# An antibody Fv against a YdeI/OmpD-associated protein

The starting design is an antibody Fv set against a highly charged, largely helical face of its target, a YdeI/OmpD-associated family protein from Actinomycetes. All structures and binding effects here are computed rather than measured, and may be mistaken.

Target sequence: MAAGEVLEVEVELDTAPRELEVPEPLAEALARDSRAQAFWETLSYSNRQWHVLQVTSAKTDTTRERRIEKSIGMLRDGRAR

Starting design: VH: QVQLQESGPGLVKPSETLSLTCTVSGSSLRSLILHWVRQPPGKGLEGLGVILHRGKPYYNSALMSRVTISKDNSKSQVSLKMSSLTAADTAVYYCARDGFYDDSAVWGQGTTVTVSS VL: DIQMTQSPSSLSASLGDRVTISCSASQGIAGYLNWYQQKPDGTVKLLIYYANNLSSGVPSRFSGSGSGTDYTLTISSLQPEDIATYYCQQDEGDYDTFGGGTKLEIK

Predicted structure:
């Protein structure tokens, strides 16, 4: 009986390193605070992403501002998260 | 360890302005976010507002016309002022450190304020 | 403003009982919810932060769960030192708001 030949479809995921998009308000807050900015630059991708997620998940502008201020305070104290 | 201590008058007359101070030790006030919370006798906790580390306050909408929160980093102090007092403002007043993402929340012991003629 | 509705307002239970306290928010708060214990002397202590994380030094019989608008504090086996009033508190909105509290008593 005929042997079936199956066309294999290979799906490859792009595993290139991902750039972290920092929300402009967070980036501006970091730029205004050289101590927080310096510590931010030492952080791993995972720790930076954690701060970004706290900011991007805020539902109101007021809450987002509060979370940005929290992140800046943590970074000034040398806390990664 | 961050420690918070509320201070102010125990007895205040109606129509006057309450002035309370929260003194912070064990960390720089510049790095902290602080809340004021009150508890009338026999009742629950009511948030009054928050002050961010750069000094921007946000207030309970029901009270915002009467409440001012400010900070003085050089004295390690956060202040609460509440105008036009009535008996309903009788409560224990607490200051508390924000523990938003972690277990760093710390409360003061509270200071009792009685509003009476 | 985000309103927090806490139930029950009071609860009487026996030692060793499993105790459950509920908290409901007027809108989604994405897990930005804490649980506090207030002892009879007025001392306030953080139990659970960010919905389900146990604060340092808090016994493992305490746990938190929930998402969206509905959250729960559980005490798996009630102990004498757990006599207190329990408050949920959200910090998603512009300022924090609290549930009405649950006063826990021993039968």
């Amino acid at each position: 009986m005929a042997a079936g030949e199956v066309l294999e479809v290979e799906v490859e995921l792009d595993t290139a390193p991902r750039e972290l998009e920092v929300p402009e308000p967070l980036a501006e807050a970091l730029a205004r605070d050289s101590r927080a900015q310096a510590f931010w630059e030492t952080l791993s991708y995972s720790n930076r992403q954690w701060h970004v997620l706290q900011v991007t998940s805020a539902k109101t502008d007021t809450t987002r501002e509060r979370r940005i201020e929290k992140s800046i305070g943590m970074l000034r104290d040398g806390r990664a998260r | 360890q961050v420690q918070l201590q509320e201070s102010g008058p125990g007895l205040v007359k109606p129509s006057e302005t309450l002035s309370l101070t929260c003194t912070v030790s064990g960390s720089s006030l510049r790095s902290l976010i602080l809340h004021w919370v009150r508890q009338p006798p026999g009742k629950g906790l009511e948030g009054l507002g928050v002050i961010l580390h750069r000094g921007k306050p946000y207030y309970n909408s029901a009270l915002m016309s009467r409440v001012t929160i400010s900070k003085d980093n050089s004295k390690s102090q956060v202040s609460l002022k509440m105008s036009s007092l009535t008996a309903a403002d009788t409560a224990v007043y607490y200051c508390a450190r924000d523990g938003f993402y972690d277990d760093s929340a710390v409360w003061g012991q509270g200071t009792t304020v009685t509003v009476s003629s | 403003d985000i309103q927090m509705t806490q139930s029950p307002s009071s609860l009487s239970a026996s030692l060793g009982d499993r105790v459950t306290i509920s908290c409901s928010a007027s809108q989604g708060i994405a897990g930005y919810l804490n649980w506090y214990q207030q002892k009879p002397d007025g001392t306030v202590k953080l139990l659970i932060y960010y919905a389900n994380n146990l604060s340092s030094g808090v016994p493992s019989r305490f746990s938190g769960s929930g998402s969206g608008t509905d959250y729960t504090l559980t005490i798996s086996s009630l102990q004498p030192e757990d006599i207190a009033t329990y408050y949920c508190q959200q910090d998603e909105g512009d300022y924090d708001t609290f549930g009405g509290g649950t006063k826990l008593e021993i039968k």

Numbering is sequential along each chain, not by an antibody scheme. Binder residues are labelled heavy or light, and unlabelled residues belong to the target.

Heavy CDR-H1 and CDR-H2 face Glu65 and Glu69, while heavy Asp98 and light Asp96 form salt bridges with Arg66. Heavy Phe100 and Tyr101 lie against Arg67 and Lys70, and light Tyr32 hydrogen bonds to Gln54 and Arg67. Each round is compared with the parent sequence, the best design up to that point.

## Round 1: heavy histidine 53 to arginine, heavy aspartate 102 to glutamate, light glutamate 92 to tyrosine

The combination ranks higher and becomes the parent sequence. In CDR-H2, heavy His53 hydrogen bonds to Glu69, whereas the longer, positively charged arginine forms salt bridges with both Glu65 and Glu69, although it nears Arg32.

Heavy Glu102 gives up a salt bridge to Arg79 and approaches the like-charged Asp77. Light Tyr92 replaces a salt bridge to Arg67 with a backbone hydrogen bond. The arginine plausibly helps, but the pose shifts and no substitution is tested alone.

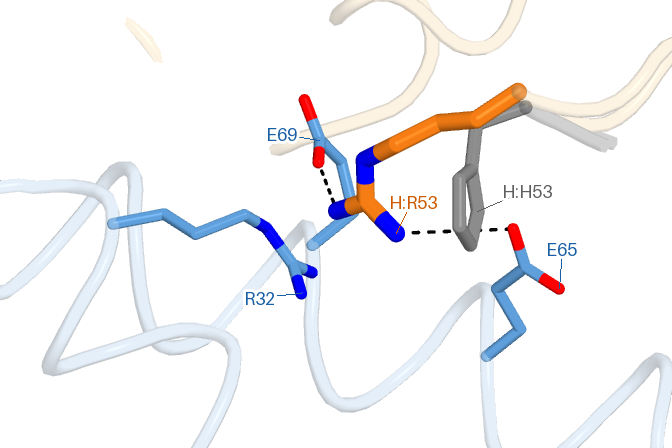
Heavy histidine 53 to arginine near Arg32, Glu65 and Glu69, with the old binder overlaid on the new pose, the old side chain gray, the new one orange and target residues blue. Dashes in these pictures mark polar contacts in a single prediction; some don't hold up in repeat predictions, and the text doesn't count them.

## Round 2: light aspartate 91 to serine

This substitution is expected to reduce affinity and is dropped. Light Asp91, in CDR-L3, forms a salt bridge with Lys70. Serine hydrogen bonds to that lysine but cannot balance its charge. The binder also shifts, and heavy Tyr101 leaves Glu69, so the cost may extend beyond the lost charge pair.

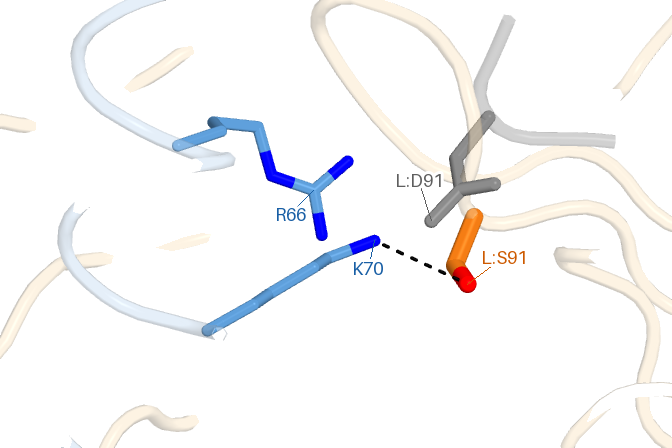
Light aspartate 91 to serine, with Arg66 and Lys70.

## Round 3: heavy isoleucine 33 to serine, heavy aspartate 98 to asparagine, light tyrosine 32 to phenylalanine

The variant scores far below the parent sequence, which stays. Heavy Ser33 trades packing on Glu65 and Glu69 for a hydrogen bond to Glu69. Neutral heavy Asn98 loses the Arg66 salt bridge. Light Phe32, lacking a hydroxyl, loses the hydrogen bonds to Gln54 and Arg67 and rests on Gln54 and Lys70 in a shifted pose. Either loss could matter.

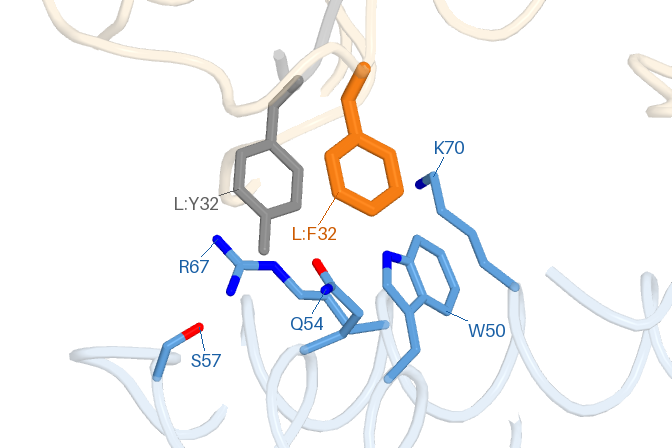
Light tyrosine 32 to phenylalanine, with Trp50, Gln54, Ser57, Arg67 and Lys70.

## Round 4: light tyrosine 32 to aspartate

The calculation strongly disfavors this substitution, and it is discarded. An acid near Arg67 and Lys70 might seem complementary, yet no reliable binding pose emerges. The likely explanation is that short aspartate cannot replace the reach and broad surface of this CDR-L1 tyrosine, which lies on Arg67 while hydrogen bonding to it and Gln54.

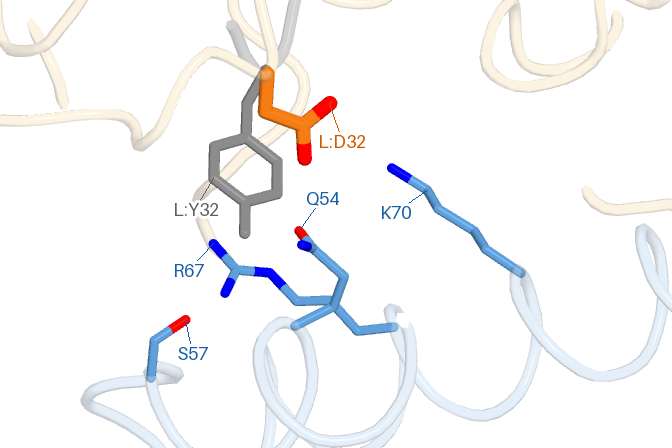
Light tyrosine 32 to aspartate, with Gln54, Ser57, Arg67 and Lys70.

## Round 5: heavy isoleucine 33 to methionine, light serine 56 to aspartate, light glycine 93 to lysine

These substitutions rank much lower and are not kept. In the parent sequence, heavy Ile33 sits against Glu65 and Glu69, light Ser56 grazes Arg79, and light Gly93 just reaches Thr63 and Arg66. Lysine could bring unwelcome bulk and positive charge beside Arg66, but the variant cannot be placed with confidence, so the cause remains open.

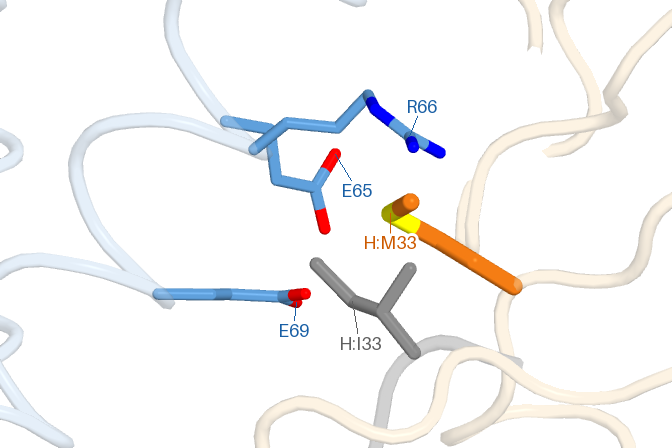
Heavy isoleucine 33 to methionine, with Glu65, Arg66 and Glu69.

## Round 6: light tyrosine 50 to histidine

Histidine scores below tyrosine, so the parent sequence is retained. Light Tyr50, in CDR-L2, covers Trp50 and Met74, a hydrophobic patch on this charged face. The smaller, more polar ring keeps only Trp50, which suggests that spanning the patch matters.

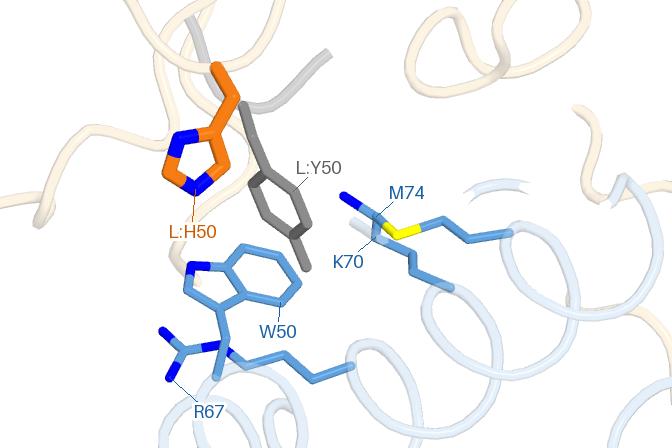
Light tyrosine 50 to histidine, with Trp50, Arg67, Lys70 and Met74.

## Round 7: light tyrosine 32 to glycine, light tyrosine 50 to aspartate, light aspartate 91 to glycine

A large reduction in affinity is predicted, and the set is dropped. With both rings gone, light Gly32 and Asp50 have no lasting hold on the target. Light Gly91 exchanges the Lys70 salt bridge for a backbone hydrogen bond to Arg66 as the pose moves. The result agrees with the earlier single substitutions at these positions.

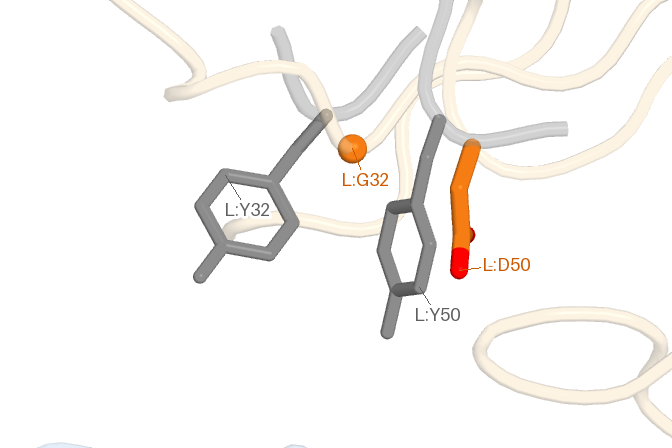
Light tyrosine 32 to glycine and light tyrosine 50 to aspartate, with the old binder overlaid on the new pose and no target residue near enough to draw.

## Round 8: heavy leucine 52 to phenylalanine, heavy phenylalanine 100 to glutamate, heavy tyrosine 101 to isoleucine

This combination ranks far lower and is set aside. Heavy Phe52 lies on Glu65, Arg66 and Glu69, where leucine meets Thr62 and Glu65. In CDR-H3, heavy Glu100 turns packing on Lys70 into a salt bridge, while heavy Ile101 keeps Gly73 but loses the tyrosine's hydrogen bond and packing with Glu69. The pose shifts, and the new charge pair apparently does not offset the other changes.

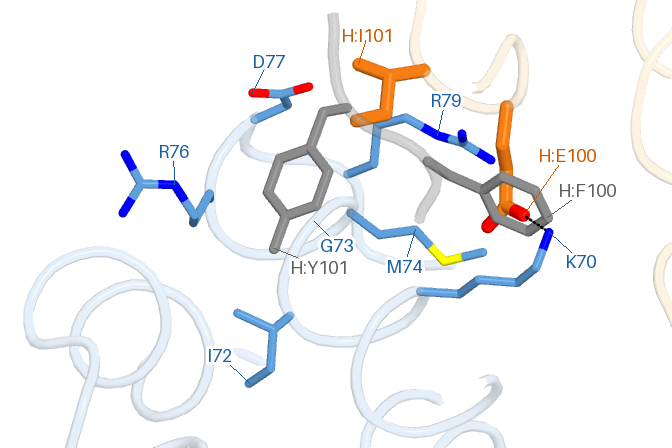
Heavy phenylalanine 100 to glutamate and heavy tyrosine 101 to isoleucine, with Lys70, Gly73, Met74, Arg79 and neighbors.

## Round 9: heavy leucine 52 to arginine, heavy arginine 53 to tryptophan, heavy aspartate 98 to arginine

The trio is heavily disfavored by the calculation and is discarded. No dependable pose is found. Heavy Arg52 replaces a compact side chain against Thr62 and Glu65, heavy Trp53 cannot form the salt bridges to Glu65 and Glu69, and heavy Arg98 reverses the charge facing Arg66. Disrupted charge pairing is a reasonable inference.

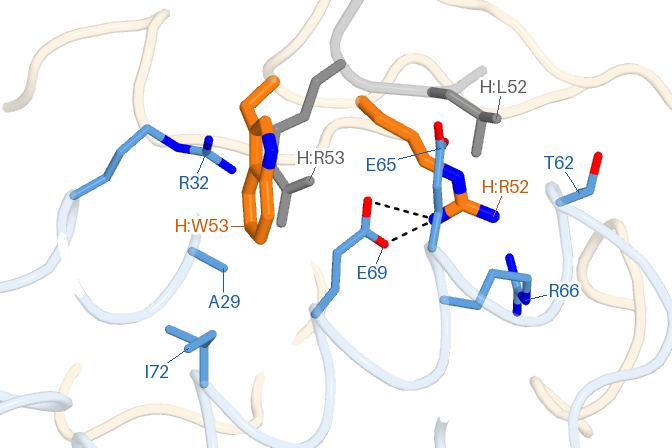
Heavy arginine 53 to tryptophan and heavy leucine 52 to arginine, with Thr62, Glu65, Arg66, Glu69 and neighbors.

## Round 10: heavy lysine 56 to leucine, heavy tyrosine 58 to glycine, heavy phenylalanine 100 to glycine

Together these are expected to enhance affinity, and they join the parent sequence. Heavy Lys56 has no steady partner by now, whereas leucine settles against Asp61 and Thr62. Heavy Gly58 gives up most of the tyrosine's contact with Thr62, and heavy Gly100 gives up packing on Lys70 and Met74.

In the shifted pose, the backbone of heavy Pro57 hydrogen bonds to Thr62, and heavy Tyr101 reaches Lys70. Removing the rings may let the loops seat better, though the individual contributions are unknown.

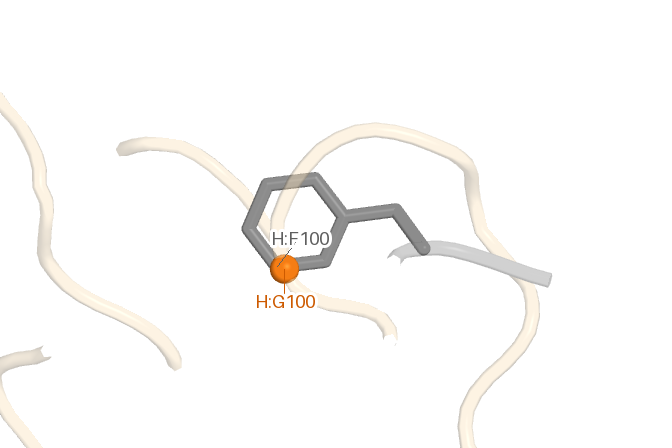
Heavy phenylalanine 100 to glycine, with the old binder overlaid on the new pose and no target residue near enough to draw.

## Round 11: light aspartate 94 to tryptophan

Tryptophan scores well below the parent sequence and is not adopted. Light Asp94, in CDR-L3, hydrogen bonds to Thr60 and Thr63, where a target loop enters a helix. A small carboxylate suits these hydroxyl groups. The bulky indole probably cannot fit or reproduce that network, and the model gives no trustworthy pose.

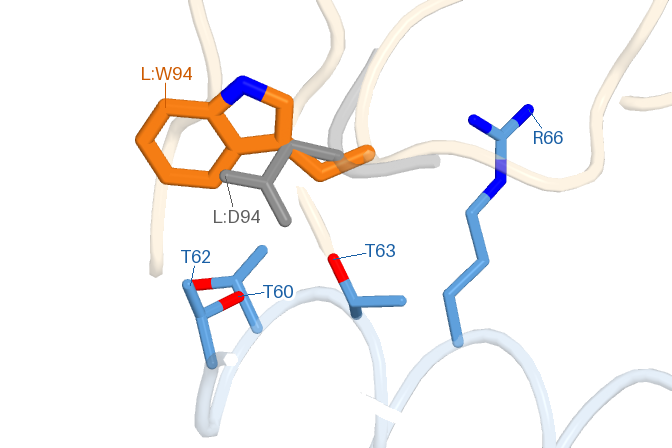
Light aspartate 94 to tryptophan, with Thr60, Thr62, Thr63 and Arg66.

## Round 12: heavy isoleucine 33 to asparagine

The calculation favors asparagine, which is carried forward. In CDR-H1, heavy Ile33 offers Glu69 only nonpolar contact, while the similarly sized amide donates a hydrogen bond. That likely explains the gain, despite heavy Tyr101 leaving Lys70. Serine also bonds to Glu69 in round 3, but its accompanying substitutions may mask any benefit.

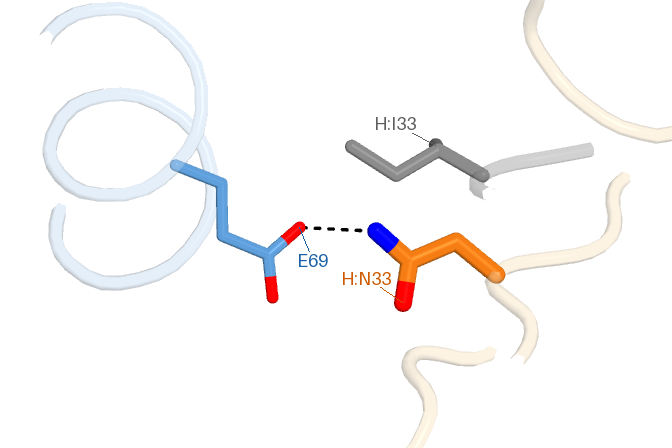
Heavy isoleucine 33 to asparagine, with Glu69.

## Round 13: heavy asparagine 33 to tyrosine, heavy tyrosine 101 to leucine, light tyrosine 32 to lysine

The design ranks much lower, leaving the parent sequence in place. Heavy Tyr33 loses the Glu69 hydrogen bond, though it lies against Glu69 and bonds to Lys70. Heavy Leu101 keeps Gly73 and Met74 but loses Asp77. Light Lys32 only skims the surface that tyrosine covers at Trp50, Arg67 and Lys70, and brings positive charge to a basic patch. Any of these could contribute.

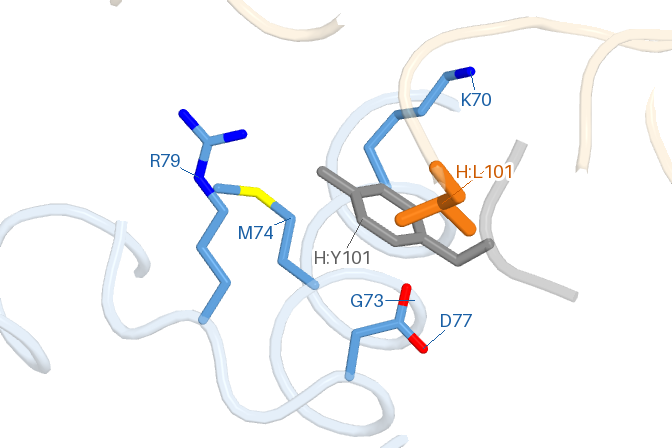
Heavy tyrosine 101 to leucine, with Lys70, Gly73, Met74, Asp77 and Arg79.

## Round 14: heavy arginine 30 to glycine, heavy arginine 54 to serine, light aspartate 91 to serine

The ranking is essentially unchanged, and the parent sequence stays. Heavy position 30 makes no steady contact either way. Heavy Ser54 replaces a salt bridge to Glu65 with a hydrogen bond, and light Ser91 loses the Lys70 salt bridge. A new hydrogen bond from light Tyr92 to Gln54 may compensate. Set beside round 2, this suggests that the value of light Asp91 depends on context.

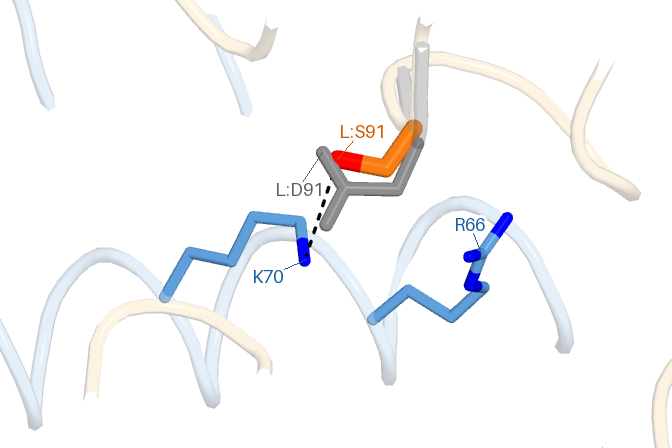
Light aspartate 91 to serine, with Arg66 and Lys70.

## Round 15: heavy leucine 32 to tyrosine

This substitution scores about level with the parent sequence and is not kept. Neither side chain at this CDR-H1 position engages the target steadily. Elsewhere, heavy Asp98 loses its Arg66 salt bridge while the backbone of heavy Gly100 bonds to Lys70, changes that may roughly cancel.

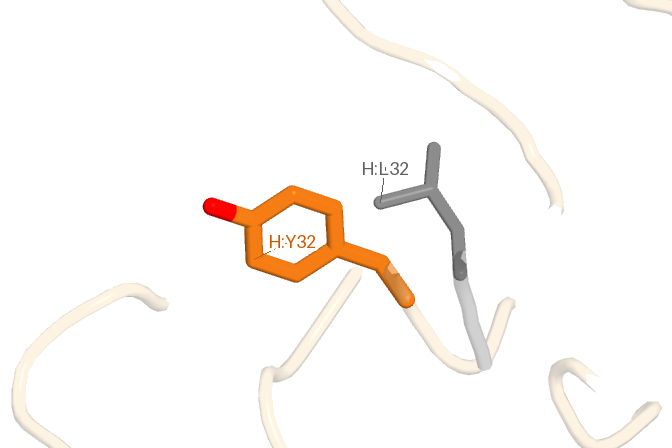
Heavy leucine 32 to tyrosine, with no target residue near enough to draw.

## The resulting design

The best design comes from round 12 and ranks far higher than the start, with a confidently predicted interface. It carries heavy Asn33, Arg53, Leu56, Gly58, Gly100 and Glu102, and light Tyr92.

Final design: VH: QVQLQESGPGLVKPSETLSLTCTVSGSSLRSLNLHWVRQPPGKGLEGLGVILRRGLPGYNSALMSRVTISKDNSKSQVSLKMSSLTAADTAVYYCARDGGYEDSAVWGQGTTVTVSS VL: DIQMTQSPSSLSASLGDRVTISCSASQGIAGYLNWYQQKPDGTVKLLIYYANNLSSGVPSRFSGSGSGTDYTLTISSLQPEDIATYYCQQDYGDYDTFGGGTKLEIK

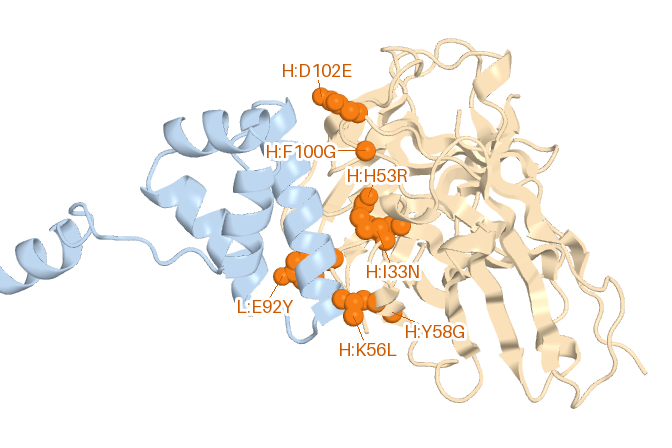
The whole final complex, with the target pale blue, the binder pale orange and side chains that differ from the start as orange spheres.

## What this target wants from a binder

The predictions favor matching each side of the helix running from Asp61 to Asp77. Its acidic Glu65 and Glu69 suit positive charges and hydrogen bond donors, supplied by heavy Arg53, Arg54 and Asn33, with heavy Leu52 and Leu56 packed alongside. Its basic Arg66 pairs with heavy Asp98 and light Asp96, and Lys70 with light Asp91, although some of these salt bridges can be lost at little predicted cost.

Large aromatic side chains are favored at light 32, over Trp50, Arg67 and Lys70, and at light 50, over Met74. Heavy Tyr101 covers Gly73, Met74 and Asp77, though it is never replaced alone. Light 94 appears to need a small hydrogen bond acceptor for Thr60 and Thr63, while heavy 58 and 100 can do without their rings.

The calculations argue against shrinking the tyrosines at light 32 and 50, crowding light 94 and, less directly, placing positive charge opposite Arg66. A complementary charge is not expected to make up for a side chain that fits poorly.